# Designing a minibinder for an archaeal HTH lysR-type protein

The target is an HTH lysR-type domain-containing protein from Archaea.

Target sequence: MAKLVPRFKIWLENENGEYIIGAGAARILEAIEETNSLKEASKKLGISYKHAWSLIKRAEKAYEIRIVDTRRGGVEKGRTYITSEGRRLLRIFNELQKAVEETVEKKMEELV

Starting binder sequence: SSEQEALEDRVFELMDRAEELAREGNKAALDAFYALFDRFENSDDSVESLRALIDFIEERFGQ

Modelled complex:
Amino acid sequence: MAKLVPRFKIWLENENGEYIIGAGAARILEAIEETNSLKEASKKLGISYKHAWSLIKRAEKAYEIRIVDTRRGGVEKGRTYITSEGRRLLRIFNELQKAVEETVEKKMEELV
Amino acid sequence: SSEQEALEDRVFELMDRAEELAREGNKAALDAFYALFDRFENSDDSVESLRALIDFIEERFGQ
Repeated sequence: MAKLVPRFKIWLENENGEYIIGAGAARILEAIEETNSLKEASKKLGISYKHAWSLIKRAEKAYEIRIVDTRRGGVEKGRTYITSEGRRLLRIFNELQKAVEETVEKKMEELV
Repeated sequence: SSEQEALEDRVFELMDRAEELAREGNKAALDAFYALFDRFENSDDSVESLRALIDFIEERFGQ
């Protein structure tokens, strides 16, 4: 008999029900942290640059923060950095994701 | 196409500048930027649509 493997999704909204961040946006931010490039992050995740850019701008609009900052000149021109506010949002999502995952696993053990 | 890709890159450059200018302004300026963002997000990204969008951004936000 096959084993039951629970799955779930979480996301965060503002008070008006507007989507801020889910797993997709969290992965984009992690990839930007590794590469300092939205273009490279989108390539790594197999999504279009426009889609990745749009998710970030939509999150910035809904949460009313700057999540990324792009260098406009010098040797770092075109590089993208996560802001301190963006890093905090990512941490909140990841901590919440982990807490829910642990709770679901514990409850699943109780039910079987 | 190469032309579509070049126009899209141009749109992103203009969008980044429009956002920078809007954030130095007031709430109405930022609202105008997000209206532009919604227009771009809903674009079919054809060459014709991207050219129209570039013209609109340059007229409204640029010199």

Every structure and binding effect described here is computed; none has been measured.

## The charged patch around the target's E60

The binder's R23, in helix 1, rests against the target's R66 despite their shared positive charge. Is R23N predicted to make a weaker binder?

Result: Yes, much weaker, so the starting design remains the current lead. N23 only grazes R66, although the binder's D16 gains a backbone hydrogen bond with the target's R72. Losing arginine's reach probably costs more than relieving the repulsion saves.

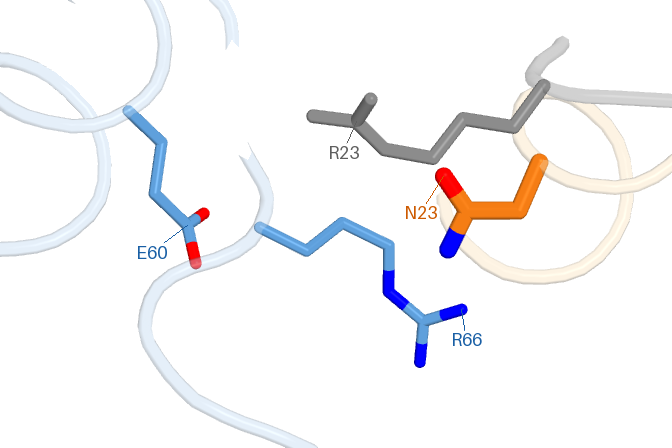
R23N beside the target's E60 and R66, with the old side chain gray, the new one orange and target residues blue. These views use one predicted model apiece and draw its polar contacts as dashes; a bond that most other predictions lack is treated as absent in the text.

In the same helix, E19 packs against and forms a salt bridge with the target's K57, but lies near the negative E60. Does predicted binding rise after E19Q?

Result: Yes, it rises, and this variant becomes the current lead. Q19 keeps the packing and hydrogen-bonds to both K57 and E60. A neutral amide can donate and accept hydrogen bonds, which probably suits a spot between opposite charges.

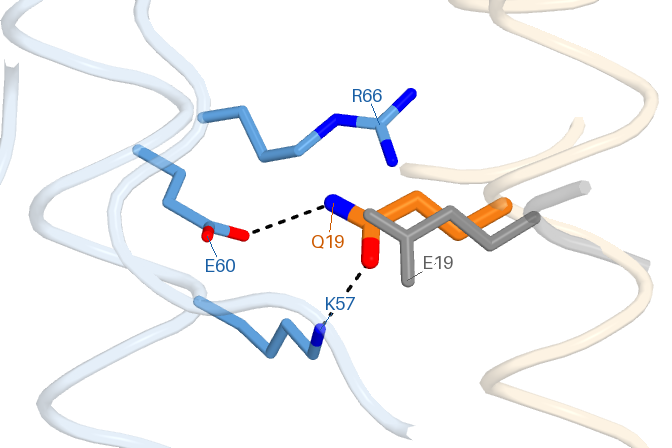
E19Q with the target's K57, E60 and R66.

## Around the target's W53 and K61

F40, in binder helix 2, lies against the target's K50 and W53 and makes a backbone hydrogen bond with K50. Is F40L a predicted gain, loss or neutral change?

Result: A large loss, and the mutation is dropped. The variant cannot be placed reliably on the target. Leucine is hydrophobic too, so the broad aromatic ring may be what matters.

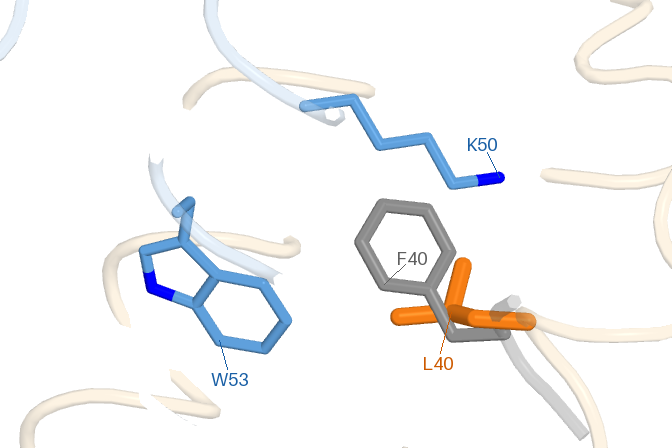
F40L, laid onto the earlier design's pose, with the target's K50 and W53.

D16, in helix 1, hydrogen-bonds to the target's W53 and forms a salt bridge with K57. How does D16Y affect modelled recognition of the target?

Result: Recognition suffers badly, so D16 stays. Y16 hydrogen-bonds to Y49 and W53 and packs against W53, but the salt bridge is gone. The added contacts apparently cannot replace a compact negative charge beside K57.

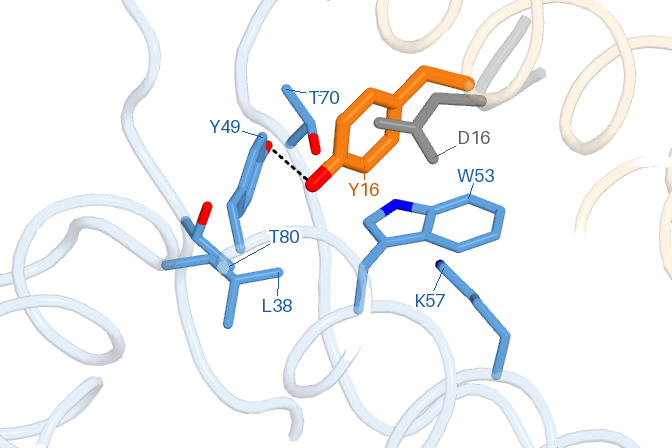
D16Y with nearby target residues, including Y49, W53 and K57.

Y34, in helix 2, leans on the target's K61. Is Y34F expected to make the binder stickier?

Result: No, less sticky, and Y34 is retained. F34 still meets K61, but two salt bridges disappear, from the binder's D16 to K57 and from its R23 to E60. The hydroxyl may help position the binder, though the contacts do not show how.

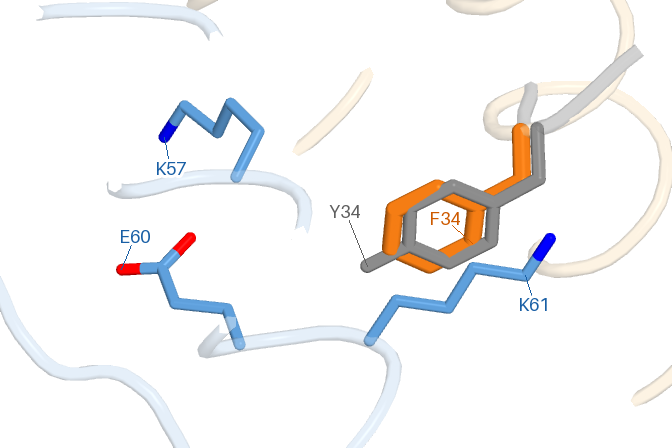
Y34F with the target's K57, E60 and K61.

## Along the binder's helix 1

The binder's R17 sits near another positive residue, the target's R72. Does R17K weaken predicted binding?

Result: No, it is essentially unchanged, and the current lead keeps R17. K17 packs against R72. Both side chains are long and positive, which may explain the indifference.

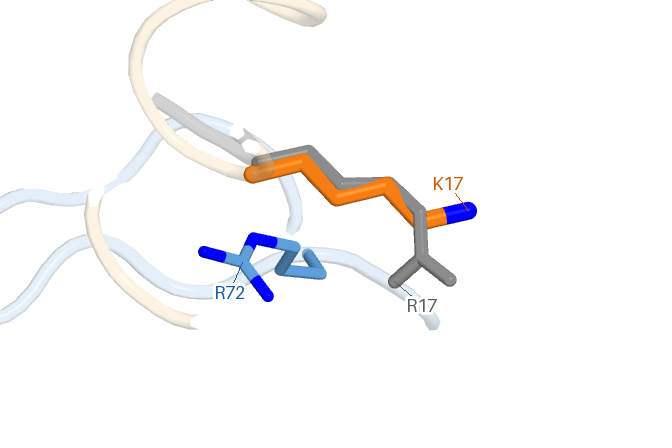
R17K beside the target's R72.

The binder's Q19 packs against the target's K57 and hydrogen-bonds to both K57 and E60. Does computed binding rise with Q19M?

Result: No, it falls sharply, so Q19 stays. M19 merely brushes E60. Elsewhere, the binder's S43 gains a backbone hydrogen bond with the target's K50, while its D45 stops packing there. Methionine is similar in size to glutamine, so the missing amide is the likely cause.

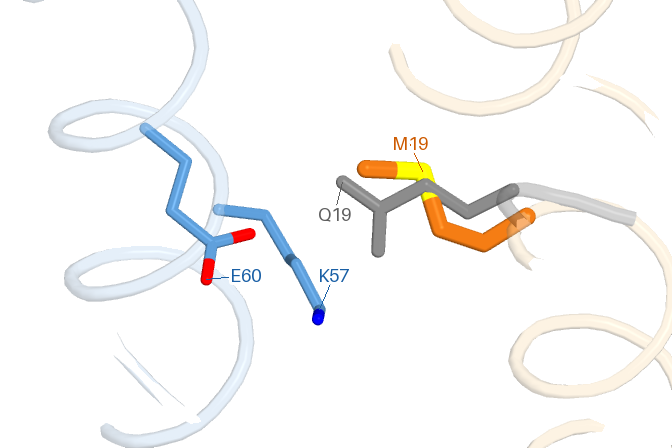
Q19M with the target's K57 and E60.

The binder's F12 touches the target's Y49, K50 and W53. Should we expect a gain, a loss or no change in binding from F12I?

Result: A predicted gain, and this variant is now the current lead. I12 keeps Y49 and W53 but lets go of K50. A smaller, branched side chain may fit the two rings better, although the contacts alone do not explain the improvement.

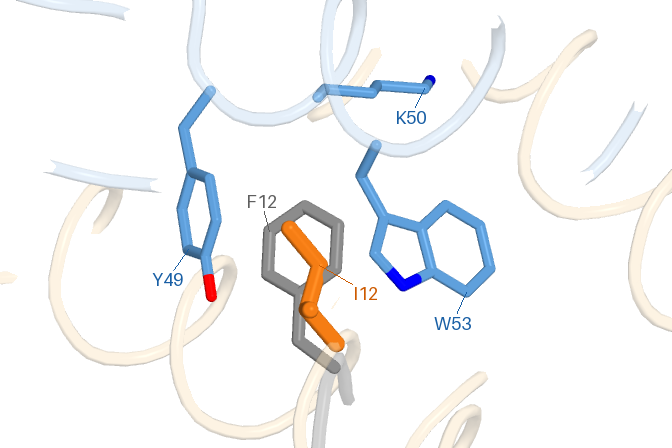
F12I with the target's Y49, K50 and W53.

The binder's D16 bonds to the target's W53 and K57, while its E20 pairs with R66 and R72 near the negative D69. Its R23 pairs with E60 and rests on R66. What do D16N, E20D and R23Y together do to predicted recognition?

Result: Recognition suffers, and none is kept. N16 holds the W53 hydrogen bond and touches T70, D20 pairs with R66 and touches R71, and Y23 packs on R66. The lost salt bridges to K57, R72 and E60 plausibly account for the decline, but no single mutation can be blamed.

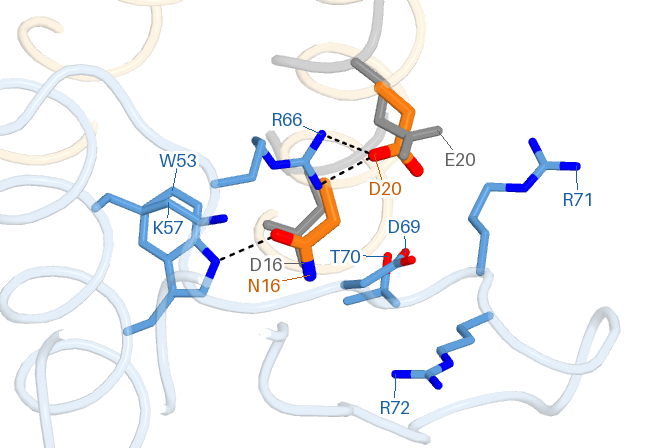
D16N and E20D with target residues including W53, K57, R66 and R72.

## The flanks and centre of the interface

Back in helix 2, the binder's Y34 still rests on the target's K61. Does Y34W make the modelled binder stickier?

Result: No, far less sticky, and the mutation is discarded. No dependable binding arrangement emerges. Tryptophan may be too bulky, and like phenylalanine it lacks tyrosine's hydroxyl.

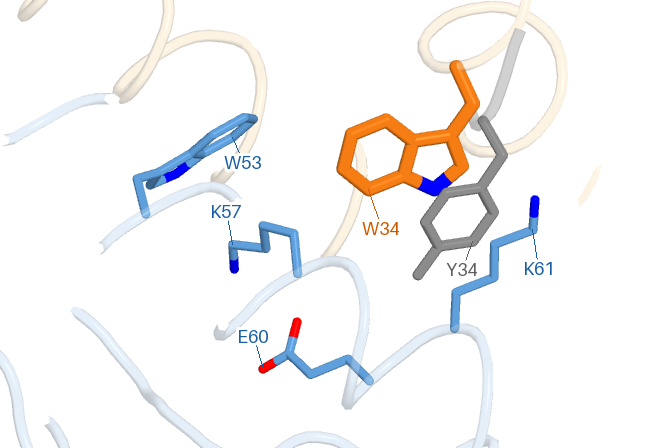
Y34W, laid onto the earlier design's pose, with the target's W53, K57, E60 and K61.

E8, early in binder helix 1, lies against the target's K50. Is E8S predicted to weaken the binder?

Result: No, binding stays about the same, and E8 remains. S8 hardly reaches K50, suggesting that this contact contributes little.

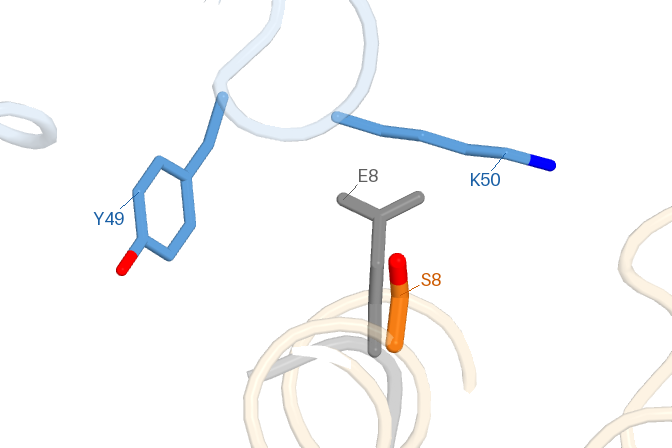
E8S with the target's Y49 and K50.

M15 in helix 1 and F37 and F40 in helix 2 all touch the target's W53. F37 also covers S54, K57 and R58, while F40 packs against K50 and makes a backbone hydrogen bond with it. Does predicted binding rise when M15L, F37A and F40Y are combined?

Result: Yes, it rises, and all three enter the current lead. L15 and Y40 preserve the old contacts, whereas A37 touches only W53. The binder's F33 now reaches W53, its Y34 hydrogen-bonds to the backbone of K61, and its R17 comes near the like-charged R72. Less bulk at 37 may let helix 2 settle better, but the credit belongs to the set.

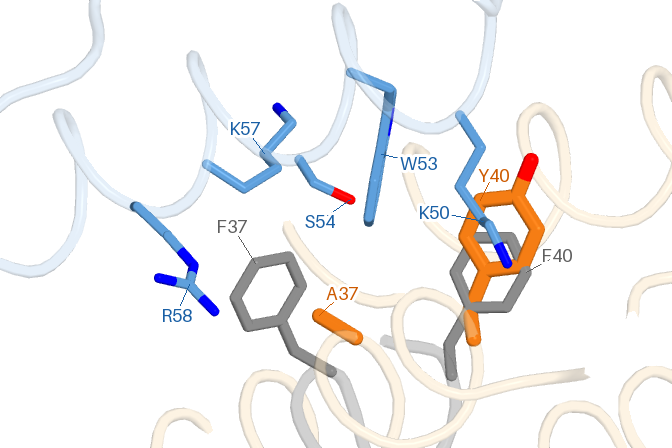
F37A and F40Y with the target's K50, W53, S54, K57 and R58.

## Helix 2, the following loop and the rim

D45, in the binder's loop after helix 2, packs against the target's K50 and forms a salt bridge with it. Is D45E a computed gain, loss or neutral change?

Result: A large loss, so D45 stays. The variant has no reliable placement on the target. Since the charge is preserved, the extra length may upset the loop or its fit to K50.

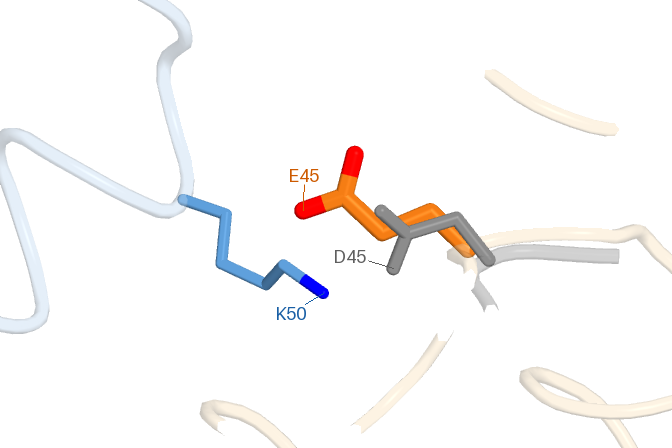
D45E, laid onto the earlier design's pose, beside the target's K50.

E41, in helix 2, touches the target's S54, pairs with R58 and makes a backbone hydrogen bond with K50. How is E41H expected to affect recognition?

Result: Recognition suffers, and E41 is retained. H41 keeps the backbone bond, and both packs against and hydrogen-bonds to S54 and R58, while the binder's D45 loses its packing on K50. Hydrogen bonds seem a poor substitute for a negative charge facing R58.

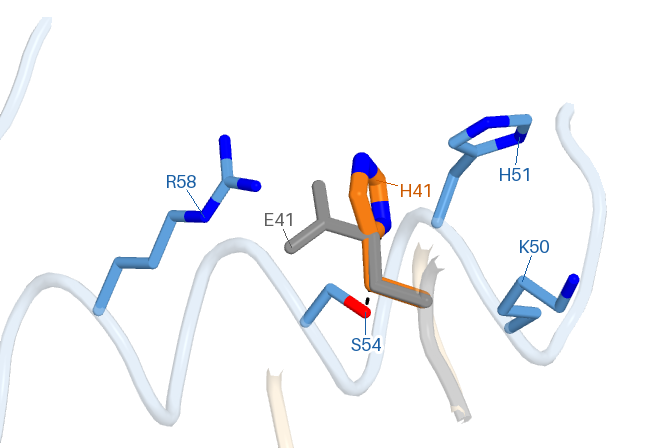
E41H with the target's K50, H51, S54 and R58.

F33, also in helix 2, lies against the target's W53. Is F33H predicted to make the binder stickier?

Result: No, much less sticky, so F33 stays. H33 makes no lasting target contact. The binder also loses Q19's packing on K57, R23's salt bridge to E60 and Y34's hydrogen bond to K61. A smaller, more polar ring probably unsettles the hydrophobic cluster and its neighbours.

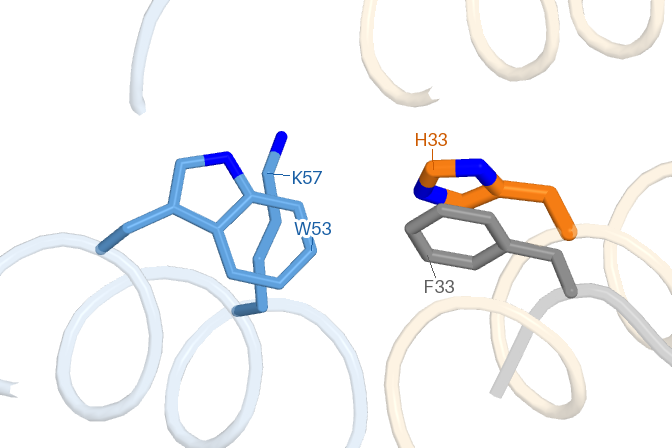
F33H with the target's W53 and K57.

In the current lead, E8 touches the target's Y49, and E41 contacts K50, S54 and R58. R23 pairs with the target's E60, hydrogen-bonds to the backbone of I65 and rests on R66. Do E8I, R23M and E41K together weaken predicted binding?

Result: Yes, it is weaker, and all three are dropped. I8 scarcely meets Y49, and M23 keeps only the R66 packing. K41 retains K50 and S54 but sets a positive charge beside R58, and the binder's D45 stops packing on K50. Disrupted charge pairing is a likely cause, though the individual effects cannot be separated.

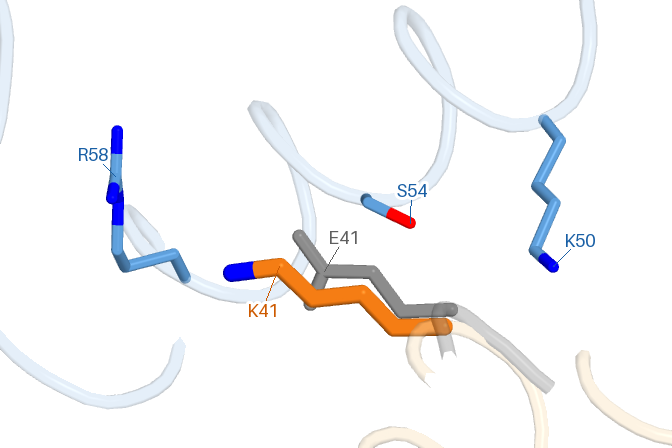
E41K with the target's K50, S54 and R58.

## What this target wants from a binder

The best design carries F12I, M15L, E19Q, F37A and F40Y. It is predicted to bind far better than the starting design, and its interface is modelled with confidence.

Final binder sequence: SSEQEALEDRVIELLDRAQELAREGNKAALDAFYALADRYENSDDSVESLRALIDFIEERFGQ

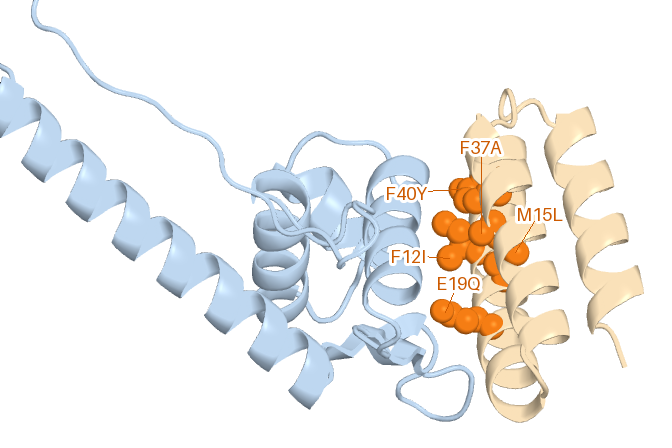
The whole final complex, with the target pale blue, the binder pale orange and side chains that differ from the start as orange spheres.

The predictions favor a hydrophobic cluster around the target's W53, made of the binder's I12, L15, F33, A37 and Y40. They prefer isoleucine to phenylalanine at 12, phenylalanine to histidine at 33, and an aromatic ring at 40. L15, A37 and Y40 are supported only as a group.

Around that cluster, they favor matched polar partners: the binder's D16, E41 and D45 facing the target's K57, R58 and K50, respectively. They also favor a neutral Q19 between K57 and E60, a long R23 reaching E60 and R66, and Y34 against K61. Binder positions 8 and 17 appear more tolerant, on limited evidence.

The models argue against giving up these salt bridges for extra packing, shortening residue 23, or making residue 19 nonpolar. Even conservative swaps, such as lengthening D45 or replacing Y34 with another aromatic residue, are predicted to cost binding.